# Minibinder recognition of a Thermococci CRISPR-associated protein

The target is a CRISPR-associated protein from Thermococci.

Target sequence: MRAYITMLGRSTWALVNTYYAVVMNGYRPDKIYIFLENTHEGKLPQTVEALKIISEAYGFSPKIYWEIIEEDNFLEADEKIGTLLKTLKENKYEIAMDITSGKKALVVGAAIHALPLEIEHLFYLSLQDIEHSNRPYMMIPLHVQRLKDFMEGRRWRKL

Starting binder sequence: MSNEKLGYLILPPFEDYDYLKDPKVRKLFEKLLNNPEDLTEEEKKKIQELVEKAQKIFEEWLKQ

Predicted starting complex, target first:
Amino acid sequence: MRAYITMLGRSTWALVNTYYAVVMNGYRPDKIYIFLENTHEGKLPQTVEALKIISEAYGFSPKIYWEIIEEDNFLEADEKIGTLLKTLKENKYEIAMDITSGKKALVVGAAIHALPLEIEHLFYLSLQDIEHSNRPYMMIPLHVQRLKDFMEGRRWRKL
Amino acid sequence: MSNEKLGYLILPPFEDYDYLKDPKVRKLFEKLLNNPEDLTEEEKKKIQELVEKAQKIFEEWLKQ
């Protein structure tokens, strides 16, 4: 079974565009986990609905979960993300993490937990032109956006 | 291993994607990003059709 972990930050478009790129490239999760600080809670319903619509357009229906963290509560974030990753590994999930969206401290803390567990994918959607950051993925020219998997070529085939 | 699959893609001109320039298609995907709760079932079916078309174009392009 496949899990996808992402962070909701200031831009719902960064999260949703990266998810679309990930699904288009063949990673179709059974479960999605969204971490966010409480300051972004108001954007959660539209984010969840967009992820559902994209998934259903590809013919699958992931279960979508979220954890709301108090702003700047690094201990809460550390505990929740670390516990989730350990639980998913114990249940033999393939794990992908998206680090495109979210507050830097949350993203870094998540990656610090994920890398020793040797998760399968660490995705980042890079845009070469910030003018396009608020467009649908399909309407951003592919030569100005890149989906990077930091685990590819390093431990991907340890292959 | 193809270097194009490391998250760096170079594409031919966008003629294969001209259908995305349609204002109705643009508005549909903007609605997905801004107000997805307002999408009708008919609009969701249209999104599915457009996604399938885009996927085929993308997969054909990857063969090059």

All structures and binding effects described here are computed predictions, not measurements.

## The first helix and its surroundings

The first mutant combines Y17F, in the binder's long N-terminal loop, with N34V, in its first helix, and is predicted to destabilize the complex relative to the starting design. Both mutations remove polar groups, but neither design has a reliable modelled pose from which to read contacts. The start remains the baseline, the design on which each mutant is built and against which it is judged.

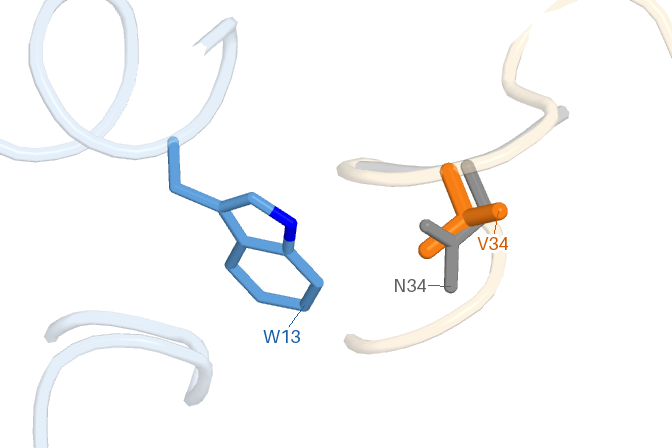
N34V near target W13, with the old side chain in gray, the new one in orange and the target in blue. These views use one predicted model apiece and draw its polar contacts as dashes; the text follows the consensus of the predictions, so the two can differ.

K5L, near the binder's N terminus, is also predicted to destabilize the complex. A positive charge gives way to a hydrocarbon side chain, but the binder's placement stays too uncertain to suggest a cause.

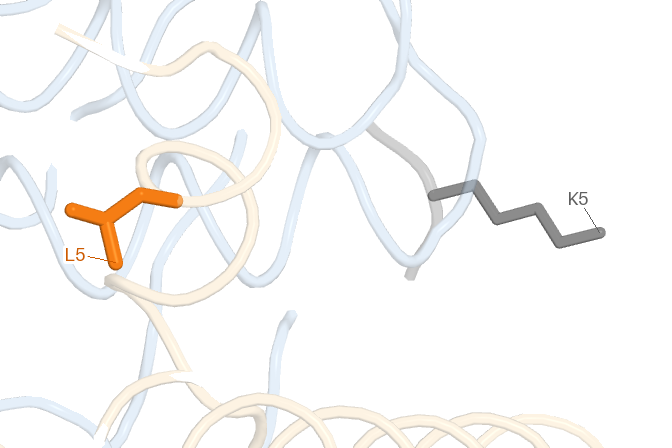
K5L, with the old binder laid onto the new pose and no target residue close enough to draw.

Pairing Y8F in the binder's loop with L32A in its first helix gives a predicted destabilization. One mutation removes a hydroxyl and the other most of a nonpolar side chain. Their effects cannot be separated, and the binding mode is still unresolved.

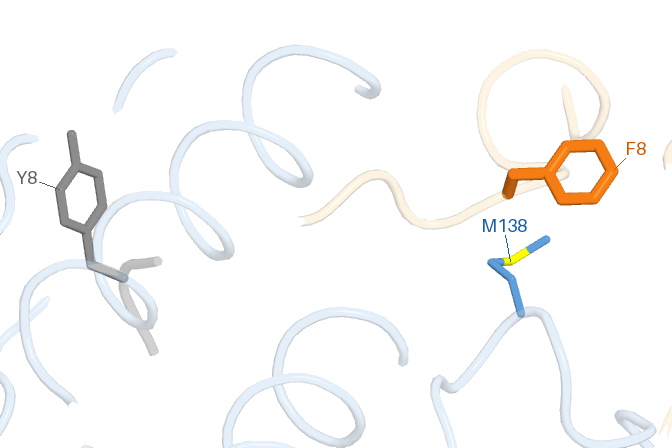
Y8F near target M138, with the old binder laid onto the new pose.

P36V, in the loop between the binder's helices, is expected to destabilize the complex. Losing the proline ring may loosen this turn, though there is no dependable pose to support that inference.

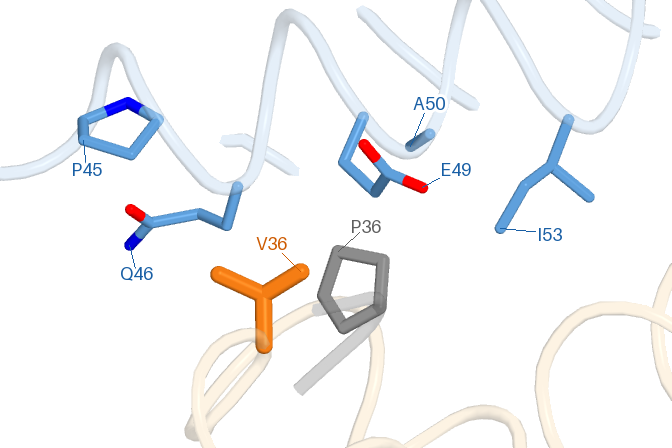
P36V with target P45, Q46, E49, A50 and I53.

The next mutant carries K5Y near the binder's N terminus and Q55W in its second helix, and the prediction is a less stable complex. The added aromatic surface does not settle the binder into a defined site.

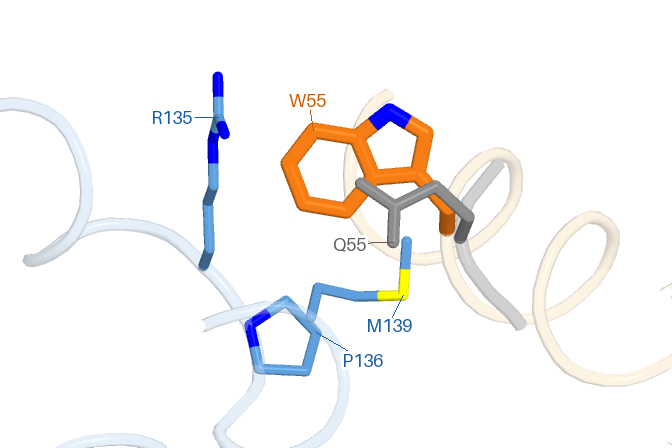
Q55W near target R135, P136 and M139, with the old binder laid onto the new pose.

L33V, in the binder's first helix, is predicted to stabilize the complex greatly. The binder now adopts a well-defined pose, with V33 nestled against target T12, W13 and V16. Valine is as nonpolar in character as leucine but shorter, so it may let the helix seat against a patch that leucine would crowd. This mutant becomes the baseline.

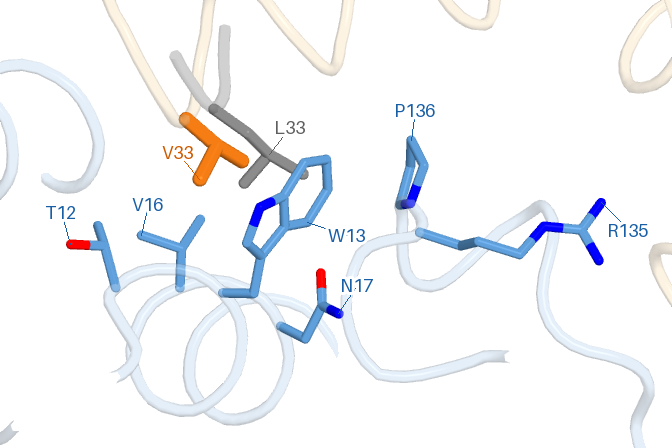
L33V with target T12, W13, V16, N17, R135 and P136.

## Along the loops and helix faces

I10P, in the binder's long loop, is predicted to stabilize the complex. Binder I10 only grazes target N25, whereas P10 forms a hydrogen bond to it through the backbone, and binder F14 gains packing against target Y137. Proline restricts backbone rotation and may hold the loop in a suitable shape. I10P joins L33V in the baseline.

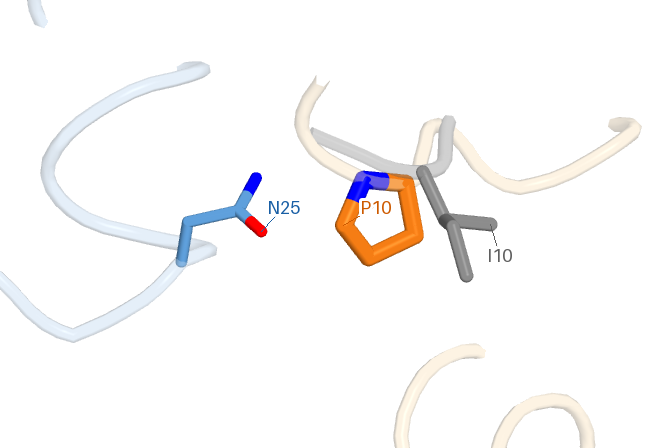
I10P beside target N25.

In the binder's second helix, Q48L is predicted to destabilize the complex severely. Binder Q48 rests against target A57, but with leucine the binder can no longer be placed reliably. Leucine would seem a reasonable partner for alanine, so this contact does not explain the result.

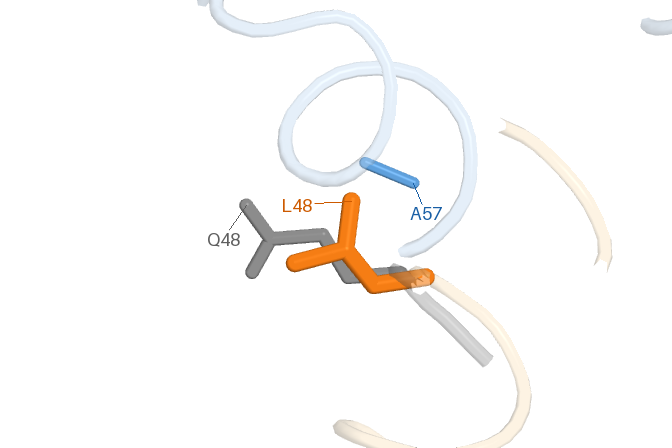
Q48L beside target A57.

E37A, between the binder's helices, yields a predicted destabilization. Binder E37 brushes target Q46, and A37 makes similarly faint contact with target E49. These contacts explain little, and the glutamate may matter more to the binder's own turn.

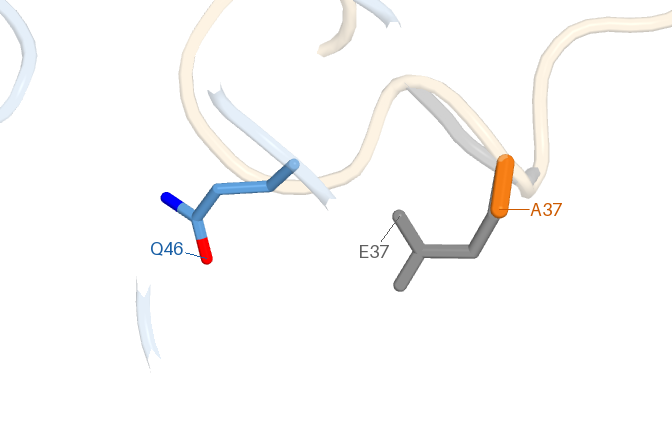
E37A near target Q46.

The first-helix mutation F29M is expected to destabilize the complex. Binder F29 lies against target P136 and M138, and methionine keeps these partners while also reaching target M139. A flat, rigid ring probably fits this surface better than a flexible chain, even one with a wider reach.

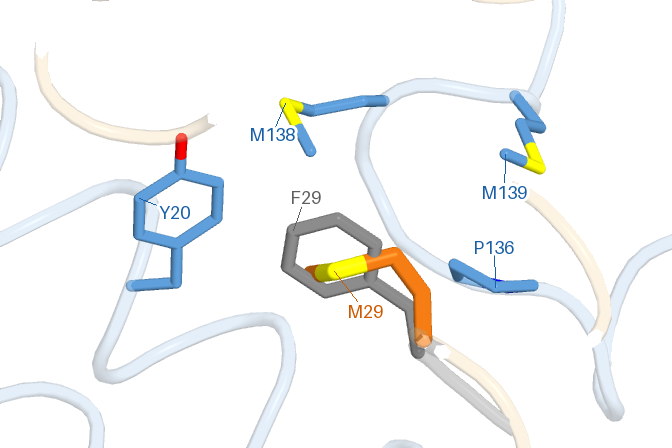
F29M with target Y20, P136, M138 and M139.

For L11K, in the binder's long loop, the prediction is a large destabilization. Binder L11 sits among target Y137, Q145, R146 and L147, while the lysine mutant has no clear binding mode. A positive charge may be costly in a partly enclosed site so close to the target's arginine.

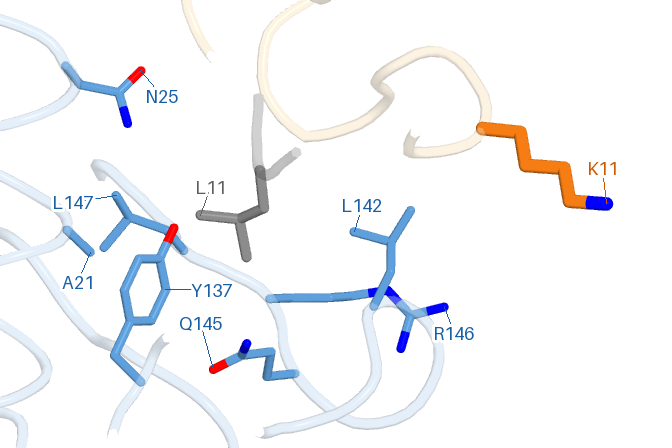
L11K laid onto the earlier design's pose, near target residues including Y137, Q145, R146 and L147.

V33T, in the binder's first helix, is predicted to destabilize the complex sharply. Threonine keeps the packing against target T12, W13 and V16 and adds a hydrogen bond from its backbone to T12. Elsewhere, binder N34 gains contact with target W13, and binder L9 loses contact with target N25. Because threonine and valine are nearly the same shape, the likely cost is taking a hydroxyl out of water and into a largely nonpolar patch. Taken with leucine, this suggests that both size and polarity matter here.

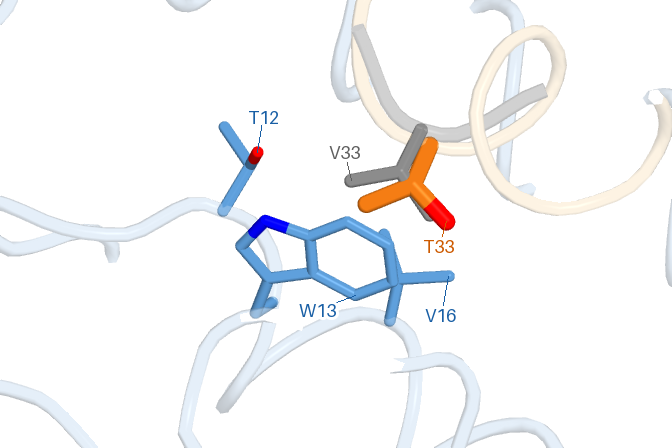
V33T against target T12, W13 and V16.

F58Y, in the binder's second helix, is predicted to destabilize the complex. Binder F58 leans on target M24 and N25, whereas tyrosine keeps the M24 contact and hydrogen bonds to N25. Meanwhile, the hydrogen bonds from binder P10 to target N25 and from binder E15 to the target L142 backbone disappear. Binder F14 also leaves target M24, and binder K5 approaches the like charge of target R146. The new bond appears to come at the expense of the loop's fit.

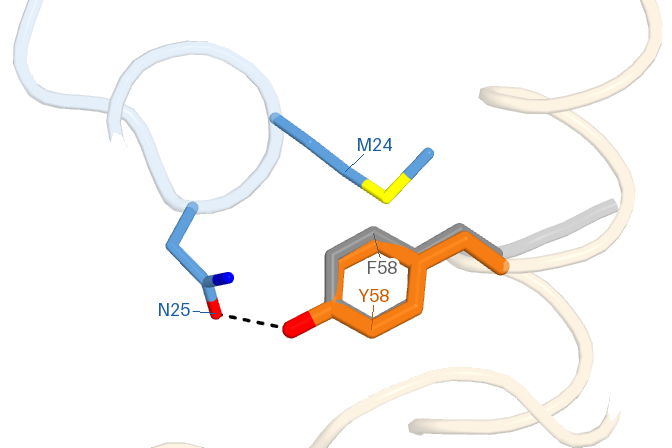
F58Y beside target M24 and N25.

Combining E15D in the binder's loop with V33T in its first helix brings a large predicted destabilization. Binder E15 lies along target P141 and L142 and hydrogen bonds to the L142 backbone, but the shorter aspartate holds no lasting contact. Binder T33 touches target W13 and V16 but no longer T12, and binder N34 gains contact with W13. Binder F14 loses target M24 and Y137, and binder V25 loses target M139. Since V33T alone is already very costly in the predictions, the share due to E15D is uncertain.

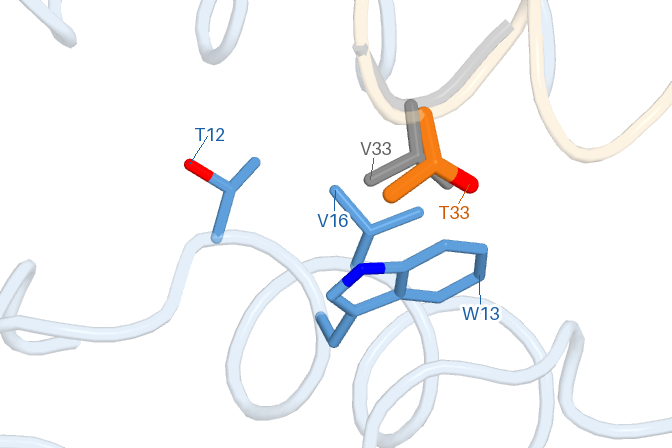
V33T in the double mutant, with target T12, W13 and V16.

## Around target M24 and Y137

F14V, in the binder's long loop, is expected to destabilize the complex. The phenylalanine ring spans target M24, Y137 and M138, whereas valine only skims target L142. Nearby, binder P10 loses its hydrogen bond to target N25, binder L11 its packing against target R146, and binder P12 its packing against target M24. The ring probably anchors this whole stretch of loop.

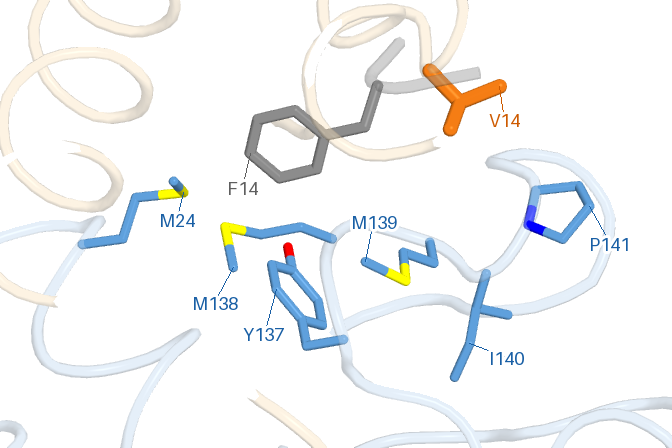
F14V with target M24 and Y137 through P141.

Q55L, in the binder's second helix, is predicted to destabilize the complex strongly. Binder Q55 fits against target M24 and Y58 and hydrogen bonds to both the M24 backbone and Y58. With leucine, the pose becomes uncertain. Leucine has similar bulk but no amide, which suggests that these bonds help position the helix.

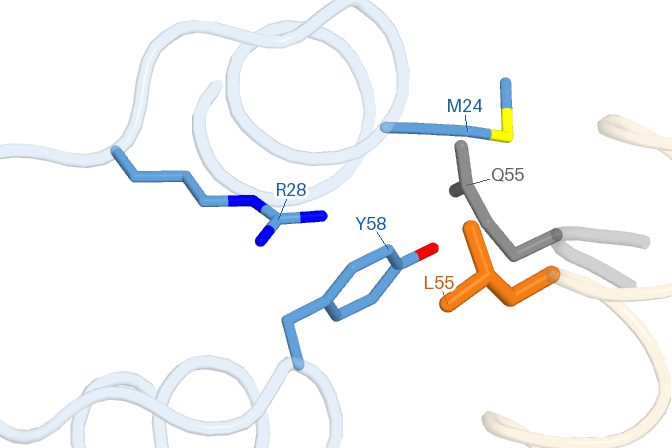
Q55L with target M24, R28 and Y58.

Together, L11Q in the binder's loop and A54G in its second helix are predicted to stabilize the complex. Binder Q11 keeps leucine's packing against target Y137 and Q145 and exchanges target R146 and L147 for L142. It also hydrogen bonds to target Y137, Q145 and the I140 backbone. Binder A54 lightly touches target Y20, M24 and M138, while G54 grazes only M138. The bond from binder P10 to target N25 is lost.

Glutamine's neutral amide can both donate and accept hydrogen bonds, so it may satisfy polar groups that leucine cannot, without bringing lysine's charge. Neither mutation is tested alone, however, so the gain belongs to the pair, and both are carried forward.

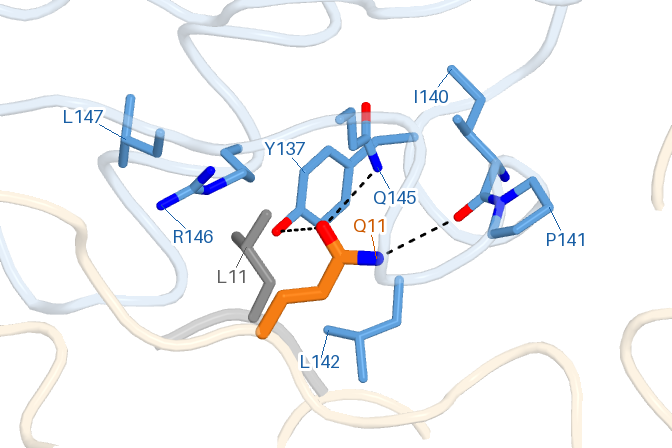
L11Q among target residues including Y137, I140, L142 and Q145.

## The assembled interface

The best design carries I10P, L11Q, L33V and A54G, and its complex is predicted to be far more stable than that of the start.

Final binder sequence: MSNEKLGYLPQPPFEDYDYLKDPKVRKLFEKLVNNPEDLTEEEKKKIQELVEKGQKIFEEWLKQ

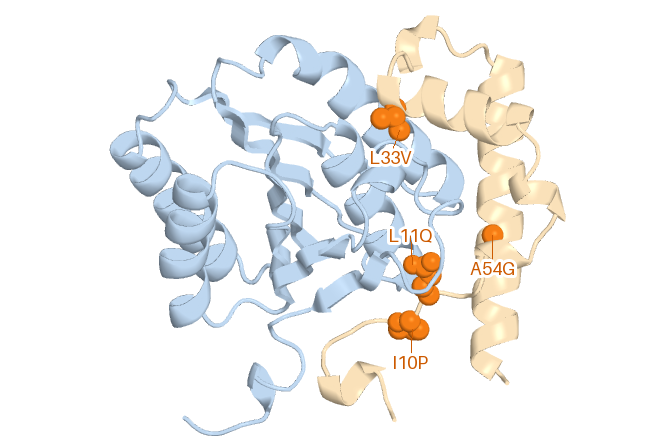
The final complex, with the target in pale blue, the binder in pale orange and side chains that differ from the start as orange spheres.

On the binder's first helix, the predictions favor closely fitted nonpolar side chains: a compact valine at 33 against target T12, W13 and V16, and phenylalanine at 29 against target P136 and M138. On the second helix, they favor glutamine at 55, bonded to target Y58 and the M24 backbone, along with glutamine at 48 and phenylalanine at 58.

In the binder's long loop, they favor proline at 10, an aromatic ring at 14 and, at least alongside G54, a neutral amide at 11. Glutamate at 15 has the length to reach the target L142 backbone. In the model, binder G7 and L9 also pair backbone to backbone with target D149 and L147, respectively, though neither is varied.

The predictions argue against extra bulk or a hydroxyl at binder position 33, a positive charge at 11, a small side chain at 14, methionine at 29, leucine at 48 or 55, and tyrosine at 58. An added hydrogen bond or contact is no guarantee of a more stable predicted complex, and must be weighed against what it buries or displaces.